# Designing an antibody against an HNH nuclease domain protein

The target is an HNH nuclease domain-containing protein from the Sinorhizobium/Ensifer group. Its site combines helices and loops, including the tail of the sequence shown.

Target: MRHYNGRCVVSNFAVAEVLEAAHIVPFSEDTQLRDDPRNGLLLRRDLHSLFDALMLSIHHKTGQLHVAPVLDNSPYSKLKGKVIRHFADRQLLKTHFQVFANKWSMEL

Starting antibody Fv: VH: QVQLVQSGSELKKPGASVKVSCKASEYTFGSVGINWVKQAPGQGFEWMGWILIGYRQATYAQGFTGRFVFSLDTSVSTAYLQISSLKAEDTATYYCANQVDNYIQYWGQGTTVTVSS VL: DVVMTQTPPSLPVNPGEPASISCRSSQSLLNSNGKNNLHWYLQKPGQSPQLLIYKASNRASGVPDRFSGSGSGTDFTLKISWVEAEDVGVYFCSQKSYEFTTFGGGTKLEIK

Modelled complex:
Amino acid sequence: MRHYNGRCVVSNFAVAEVLEAAHIVPFSEDTQLRDDPRNGLLLRRDLHSLFDALMLSIHHKTGQLHVAPVLDNSPYSKLKGKVIRHFADRQLLKTHFQVFANKWSMEL
Amino acid sequence: QVQLVQSGSELKKPGASVKVSCKASEYTFGSVGINWVKQAPGQGFEWMGWILIGYRQATYAQGFTGRFVFSLDTSVSTAYLQISSLKAEDTATYYCANQVDNYIQYWGQGTTVTVSS
Amino acid sequence: DVVMTQTPPSLPVNPGEPASISCRSSQSLLNSNGKNNLHWYLQKPGQSPQLLIYKASNRASGVPDRFSGSGSGTDFTLKISWVEAEDVGVYFCSQKSYEFTTFGGGTKLEIK
Repeated sequence: MRHYNGRCVVSNFAVAEVLEAAHIVPFSEDTQLRDDPRNGLLLRRDLHSLFDALMLSIHHKTGQLHVAPVLDNSPYSKLKGKVIRHFADRQLLKTHFQVFANKWSMEL
Repeated sequence: QVQLVQSGSELKKPGASVKVSCKASEYTFGSVGINWVKQAPGQGFEWMGWILIGYRQATYAQGFTGRFVFSLDTSVSTAYLQISSLKAEDTATYYCANQVDNYIQYWGQGTTVTVSS
Repeated sequence: DVVMTQTPPSLPVNPGEPASISCRSSQSLLNSNGKNNLHWYLQKPGQSPQLLIYKASNRASGVPDRFSGSGSGTDFTLKISWVEAEDVGVYFCSQKSYEFTTFGGGTKLEIK
């Protein structure tokens, strides 16, 4: 996660004790992809949990953050549309976004 | 054409468990998940939830968040529904159904689970 | 939860006559792309359900032209321009415009 300068890609938060390396595509049986820095984002712990739960996603072409409708009355709704700078593989982000969109009945 | 073939009907006692399988006989372009639907005798459909093929993440409808577990084995193109601690009200026909886009495309033939003492 | 209200619950029809089934949702099913995620299924006696209409108005493959769907937002209609004996069964609407799928209560179509 050196590419991220010790900062959450969404919040820009830099307190290392609450930052986590999030896998974009969970390959628990593939140790090589698990360690691929392009299959990772540095996220604040709460945002990591939401990303893994498919309640946040980053569009692979626009870089815009999408937030699930269930969070519309939360502080997380203010993150909608924020353009995220990342070093992740665009195809891996596309996979995550497609599953996210299907979960929440959003258009791809 | 895609077929969803479910395991055979089962007679169970209260407190037992059952695991219903749902095998896709051909692969389905565009399938995003497998739905599970309950139809109690003489009743309509009750959506139990679905499991997303991507990420294998299950979503459970309210009322199905406890004793019900969805899983996938992608190596054999098979989805599973496990019901533990069976109760009389679990007596029903259970359907798996593939989803494309935002609609169900094909339904399995159904598996009838009968729970009686 | 999105509640789907389907009317009538029973629909006896003479052969060759039209039939109409209504489905109303408690929330709009129109998404941001202008399409309605409202679908219709038929469960013939002793069979599993089959898809008839998807996204309010699109006939599934193999469904005869006498079946049509219409409506938008909260009010939807399935029409059979003339009923044949093979059309008997229970018709269900469903929605997936939100996280959860919900079904209407069903309409049993019978030949008089």

All structures and binding effects here are computed rather than measured. Numbering is sequential along each chain, and antibody residues are labelled heavy or light. Each variant is compared with the parent sequence, the best design so far.

## Variant 1

What happens with tyrosine in place of heavy Leu52 (CDR-H2) and serine in place of light Asn33 (CDR-L1)?

Prediction: Predicted binding is reduced. Leucine lies against target Val99 and Lys103, whereas tyrosine meets target Val99 and Asn102. Serine still touches target Glu107 but loses asparagine's hydrogen bond to it. The antibody shifts, breaking hydrogen bonds to target Ile24 and Lys103. Either mutation could be responsible.

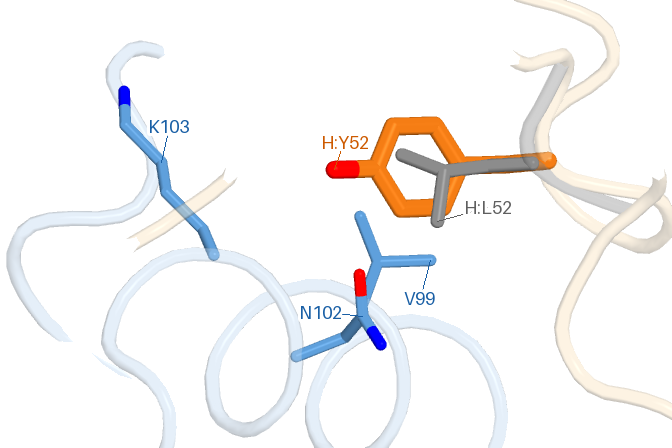
Tyrosine (orange) in place of heavy Leu52 (gray, overlaid on the new pose), with target Val99, Asn102 and Lys103 (blue). Here and below, any dashes link polar atoms that lie close in one sampled model; the text counts only contacts that most of the models share.

## Variant 2

What does glutamate in place of light Asn33 do?

Prediction: Predicted affinity decreases sharply. Asparagine hydrogen-bonds to target Glu107, and the variant yields no reliable complex. Repulsion between the two glutamates is a plausible cause.

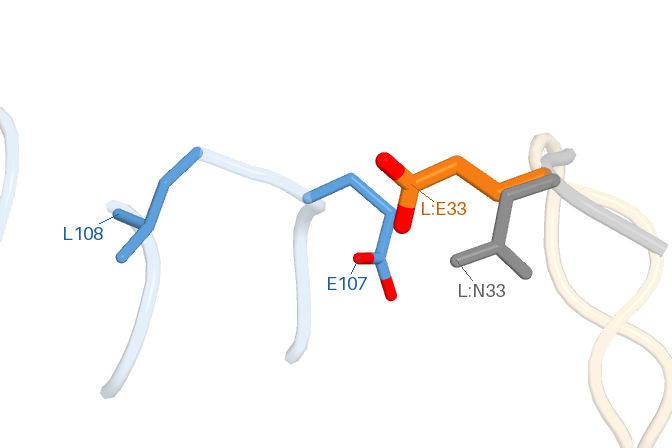
Glutamate in place of light Asn33, overlaid on the earlier pose, with target Glu107 and Leu108.

## Variant 3

In CDR-L3, what follows from glycine in place of light Ser97 and arginine in place of light Tyr98?

Prediction: This variant is predicted to bind far worse. The original serine grazes target Trp104 and Ser105, and tyrosine's backbone hydrogen-bonds to the latter. The variant cannot be placed confidently. Glycine may loosen the loop, or arginine may suit it poorly.

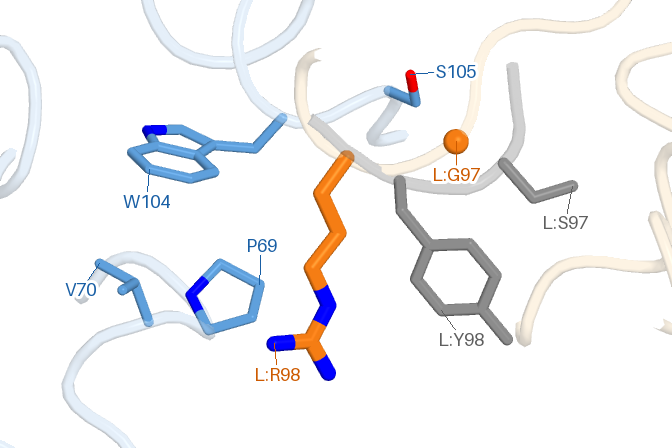
Glycine and arginine in place of light Ser97 and Tyr98, with target Pro69, Trp104 and Ser105.

## Variant 4

How does the antibody fare with phenylalanine in place of heavy Tyr55 (CDR-H2) and tryptophan in place of light Glu99 (CDR-L3)?

Prediction: Predicted binding is greatly reduced. Tyrosine hydrogen-bonds to the backbone of target Ile24 and nestles against target Pro26, His96 and Val99, while glutamate touches target Trp104. No dependable arrangement emerges afterward. The missing hydroxyl, tryptophan's bulk or both could matter.

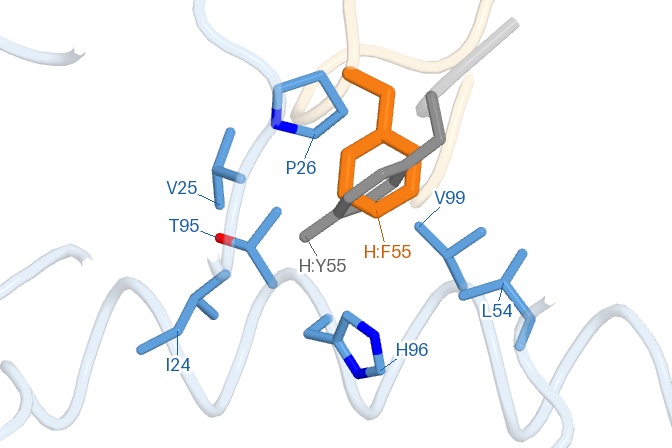
Phenylalanine in place of heavy Tyr55, with target Ile24, Pro26, His96 and Val99.

## Variant 5

In CDR-L1, what comes of valine in place of light Leu30 and phenylalanine in place of light Asn37?

Prediction: Predicted affinity increases, and this becomes the parent sequence. Neither original residue contacts the target steadily, nor does valine. Phenylalanine reaches target Ser105, Met106 and Glu107, suggesting that its ring fills unused space beside the tail. Elsewhere, heavy Gln99 gains a hydrogen bond to target Asn102. This comparison cannot separate the two mutations.

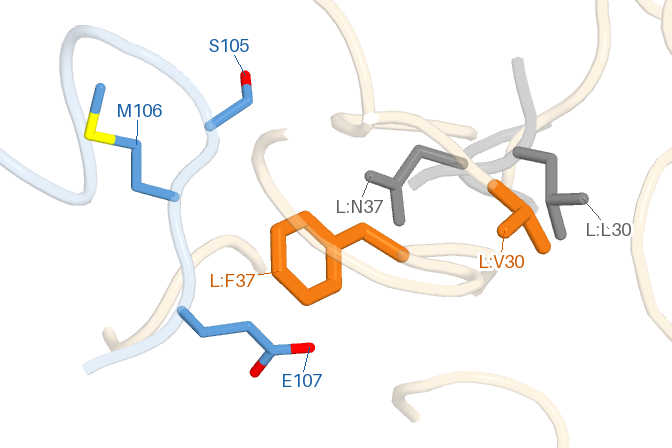
Valine and phenylalanine in place of light Leu30 and Asn37, with target Ser105, Met106 and Glu107.

## Variant 6

What about tyrosine in place of light Ser97 and leucine in place of light Tyr98?

Prediction: The pair is predicted to impair binding severely. In the parent sequence, serine brushes target Ser105 and tyrosine's backbone bonds to it. The variant's placement is uncertain, but a ring at light position 97 might crowd the loop.

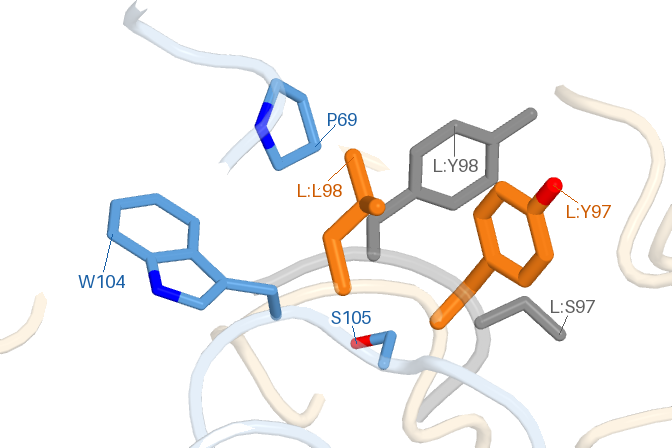
Tyrosine and leucine in place of light Ser97 and Tyr98, overlaid on the earlier pose, with target Trp104 and Ser105.

## Variant 7

What happens with leucine in place of heavy Asn102 (CDR-H3) and threonine in place of light Phe37?

Prediction: Predicted affinity decreases steeply. The heavy asparagine touches target Ser105 and hydrogen-bonds to the backbone of target Met106, a bond leucine's side chain cannot make. Threonine probably lacks phenylalanine's reach to the tail. No trustworthy complex emerges, and either loss could contribute.

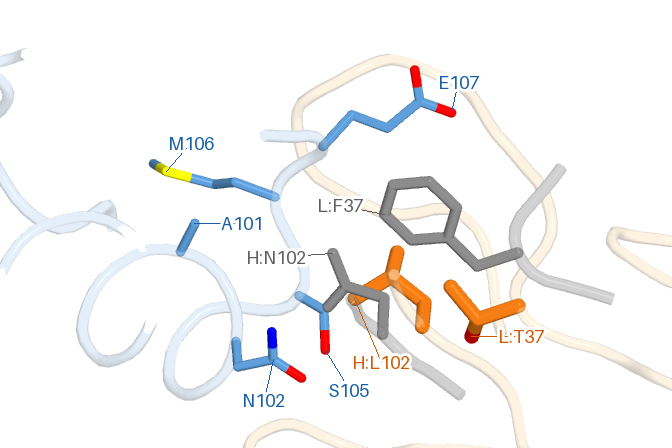
Leucine and threonine in place of heavy Asn102 and light Phe37, with target Ser105, Met106 and Glu107.

## Variant 8

What does asparagine in place of light Phe37 do?

Prediction: This reversal is predicted to bind much worse. Phenylalanine's packing against target Ser105, Met106 and Glu107 disappears, and asparagine makes no lasting contact. Light Val30 remains, so the ring likely accounts for the gain in variant 5.

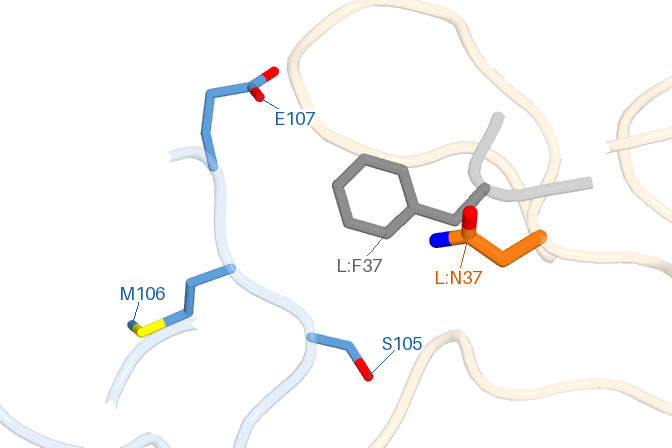
Asparagine in place of light Phe37, with target Ser105, Met106 and Glu107.

## Variant 9

How does tyrosine in place of light Phe37 fare?

Prediction: Predicted binding is greatly reduced, with no reliable structure to inspect. Tyrosine adds only a hydroxyl to the ring lying against the target's tail. That group may lack room or a hydrogen-bonding partner.

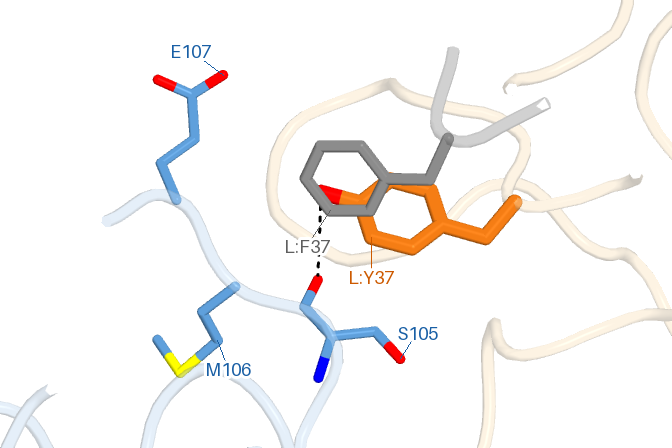
Tyrosine in place of light Phe37, with target Ser105, Met106 and Glu107.

## Variant 10

What follows from glutamine in place of light Tyr98?

Prediction: Predicted affinity decreases. The backbone hydrogen bond to target Ser105 survives, so local contacts do not explain the result. Farther away, heavy Val32 and Trp50 lose packing against the target helix, although heavy Gln57 and light Asn33 gain hydrogen bonds.

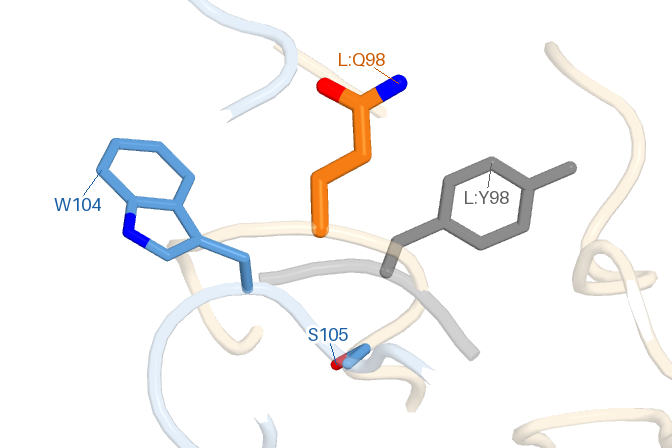
Glutamine in place of light Tyr98, with target Trp104 and Ser105.

## Variant 11

What does tyrosine in place of heavy Asn102 do?

Prediction: Predicted binding is improved, and the mutation joins the parent sequence. Tyrosine gives up the hydrogen bond to target Met106, but keeps the backbone bond to target Asn102 and the contact with target Ser105. It also reaches target Ala101 and Glu107. Its broad ring appears to bridge helix and tail better than asparagine can. Light Asn31 and Asn33 gain hydrogen bonds to the backbone of target Glu107.

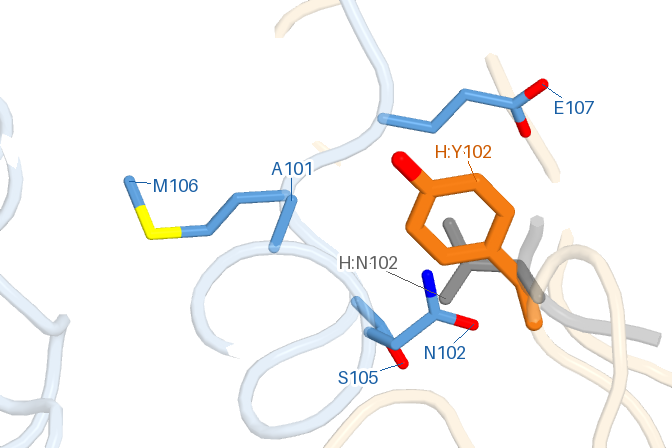
Tyrosine in place of heavy Asn102, with target Ala101, Asn102, Ser105 and Glu107.

## Variant 12

On this parent sequence, what does glutamate in place of light Asn33 do?

Prediction: It is again predicted to impair binding severely. Asparagine now bonds to the backbone of target Glu107 and touches target Leu108, whereas glutamate gives no convincing complex. Both tests suggest that negative charge is unwelcome here.

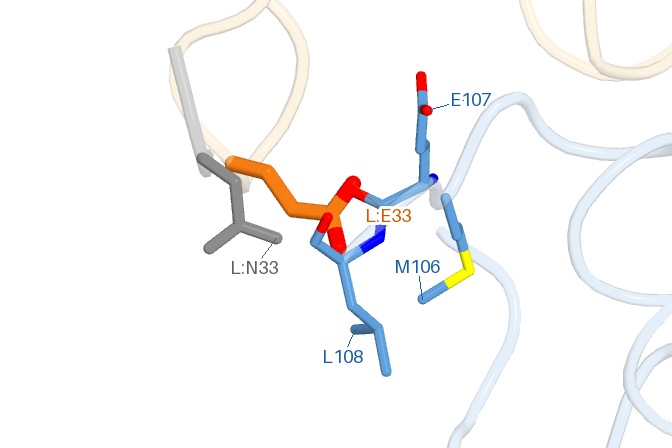
Glutamate in place of light Asn33, overlaid on the earlier pose, with target Met106, Glu107 and Leu108.

## Variant 13

What comes of valine in place of heavy Gly54 (CDR-H2) and glutamine in place of light Tyr98?

Prediction: This variant is predicted to bind better and becomes the parent sequence. Glycine skims target Pro26, and valine skims target Thr95 as well. Glutamine rests against target Pro69, whereas tyrosine only grazes target Lys103 and Ser105. Glutamine alone reduces predicted binding in variant 10, so the gain may reflect valine, the changed parent sequence or their combination with glutamine.

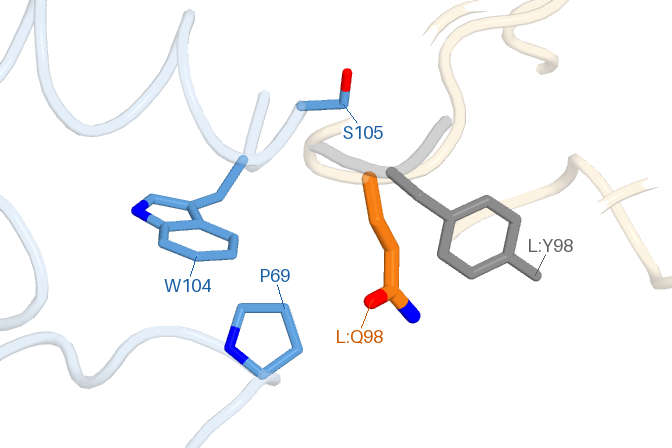
Glutamine in place of light Tyr98, with target Pro69, Trp104 and Ser105.

## Variant 14

What happens with proline in place of heavy Leu52 and methionine in place of light Asn33?

Prediction: Predicted binding is reduced. Proline retains contact with target Val99, and methionine with target Leu108, but the hydrogen bond to the backbone of target Glu107 disappears. Light Gln98 also leaves target Pro69. The lost bond or proline's backbone constraint could be responsible.

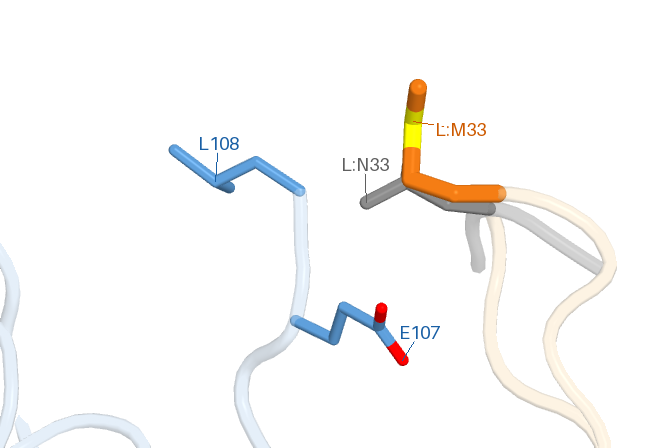
Methionine in place of light Asn33, with target Glu107 and Leu108.

## Variant 15

What about asparagine in place of heavy Asp101 (CDR-H3) and threonine in place of light Ser97?

Prediction: Predicted binding is essentially unchanged, and the parent sequence stays. Before and after, the heavy residue only brushes target Asn102, and the light residue target Trp104 and Ser105. Conservative changes at such marginal contacts plausibly matter little, despite some contacts gained nearby.

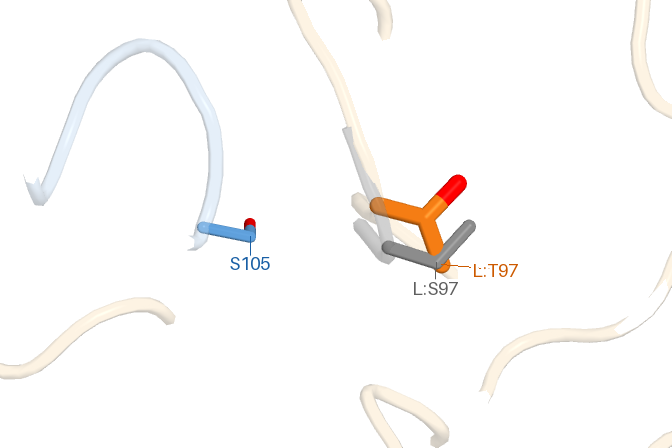
Threonine in place of light Ser97, with target Ser105.

## What the target wants

The best design is variant 13: VH: QVQLVQSGSELKKPGASVKVSCKASEYTFGSVGINWVKQAPGQGFEWMGWILIVYRQATYAQGFTGRFVFSLDTSVSTAYLQISSLKAEDTATYYCANQVDYYIQYWGQGTTVTVSS VL: DVVMTQTPPSLPVNPGEPASISCRSSQSLVNSNGKNFLHWYLQKPGQSPQLLIYKASNRASGVPDRFSGSGSGTDFTLKISWVEAEDVGVYFCSQKSQEFTTFGGGTKLEIK

It carries heavy Val54 and Tyr102 with light Val30, Phe37 and Gln98. It is predicted to bind far better than the starting antibody, with a confidently modelled interface.

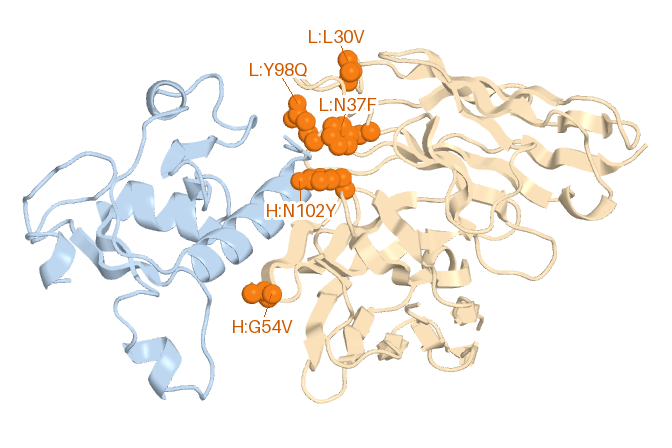
The final complex, with the target pale blue, the antibody pale orange and mutated side chains as orange spheres.

The predictions favor aromatic rings where the target's helix runs into its tail: phenylalanine at light 37 and tyrosine at heavy 102, both supported by single mutations. Around target Glu107, they favor hydrogen-bonding and positive side chains. Light Asn31 and Asn33 bond to its backbone, while light Lys35 and Lys55 form salt bridges with it.

The favored design also keeps hydrophobic heavy Val32, Leu52 and Tyr55 against target Val99, with the tyrosine bonded to target Ile24. Heavy Trp50 covers target Lys103, and polar heavy Gln57 and light Lys96 hydrogen-bond to the target's backbone.

The predictions disfavor glutamate at light 33, and asparagine or tyrosine at light 37. Replacing heavy Leu52 or Tyr55, or putting glycine or a bulky ring at light 97, also looks risky, though that evidence comes only from paired mutations.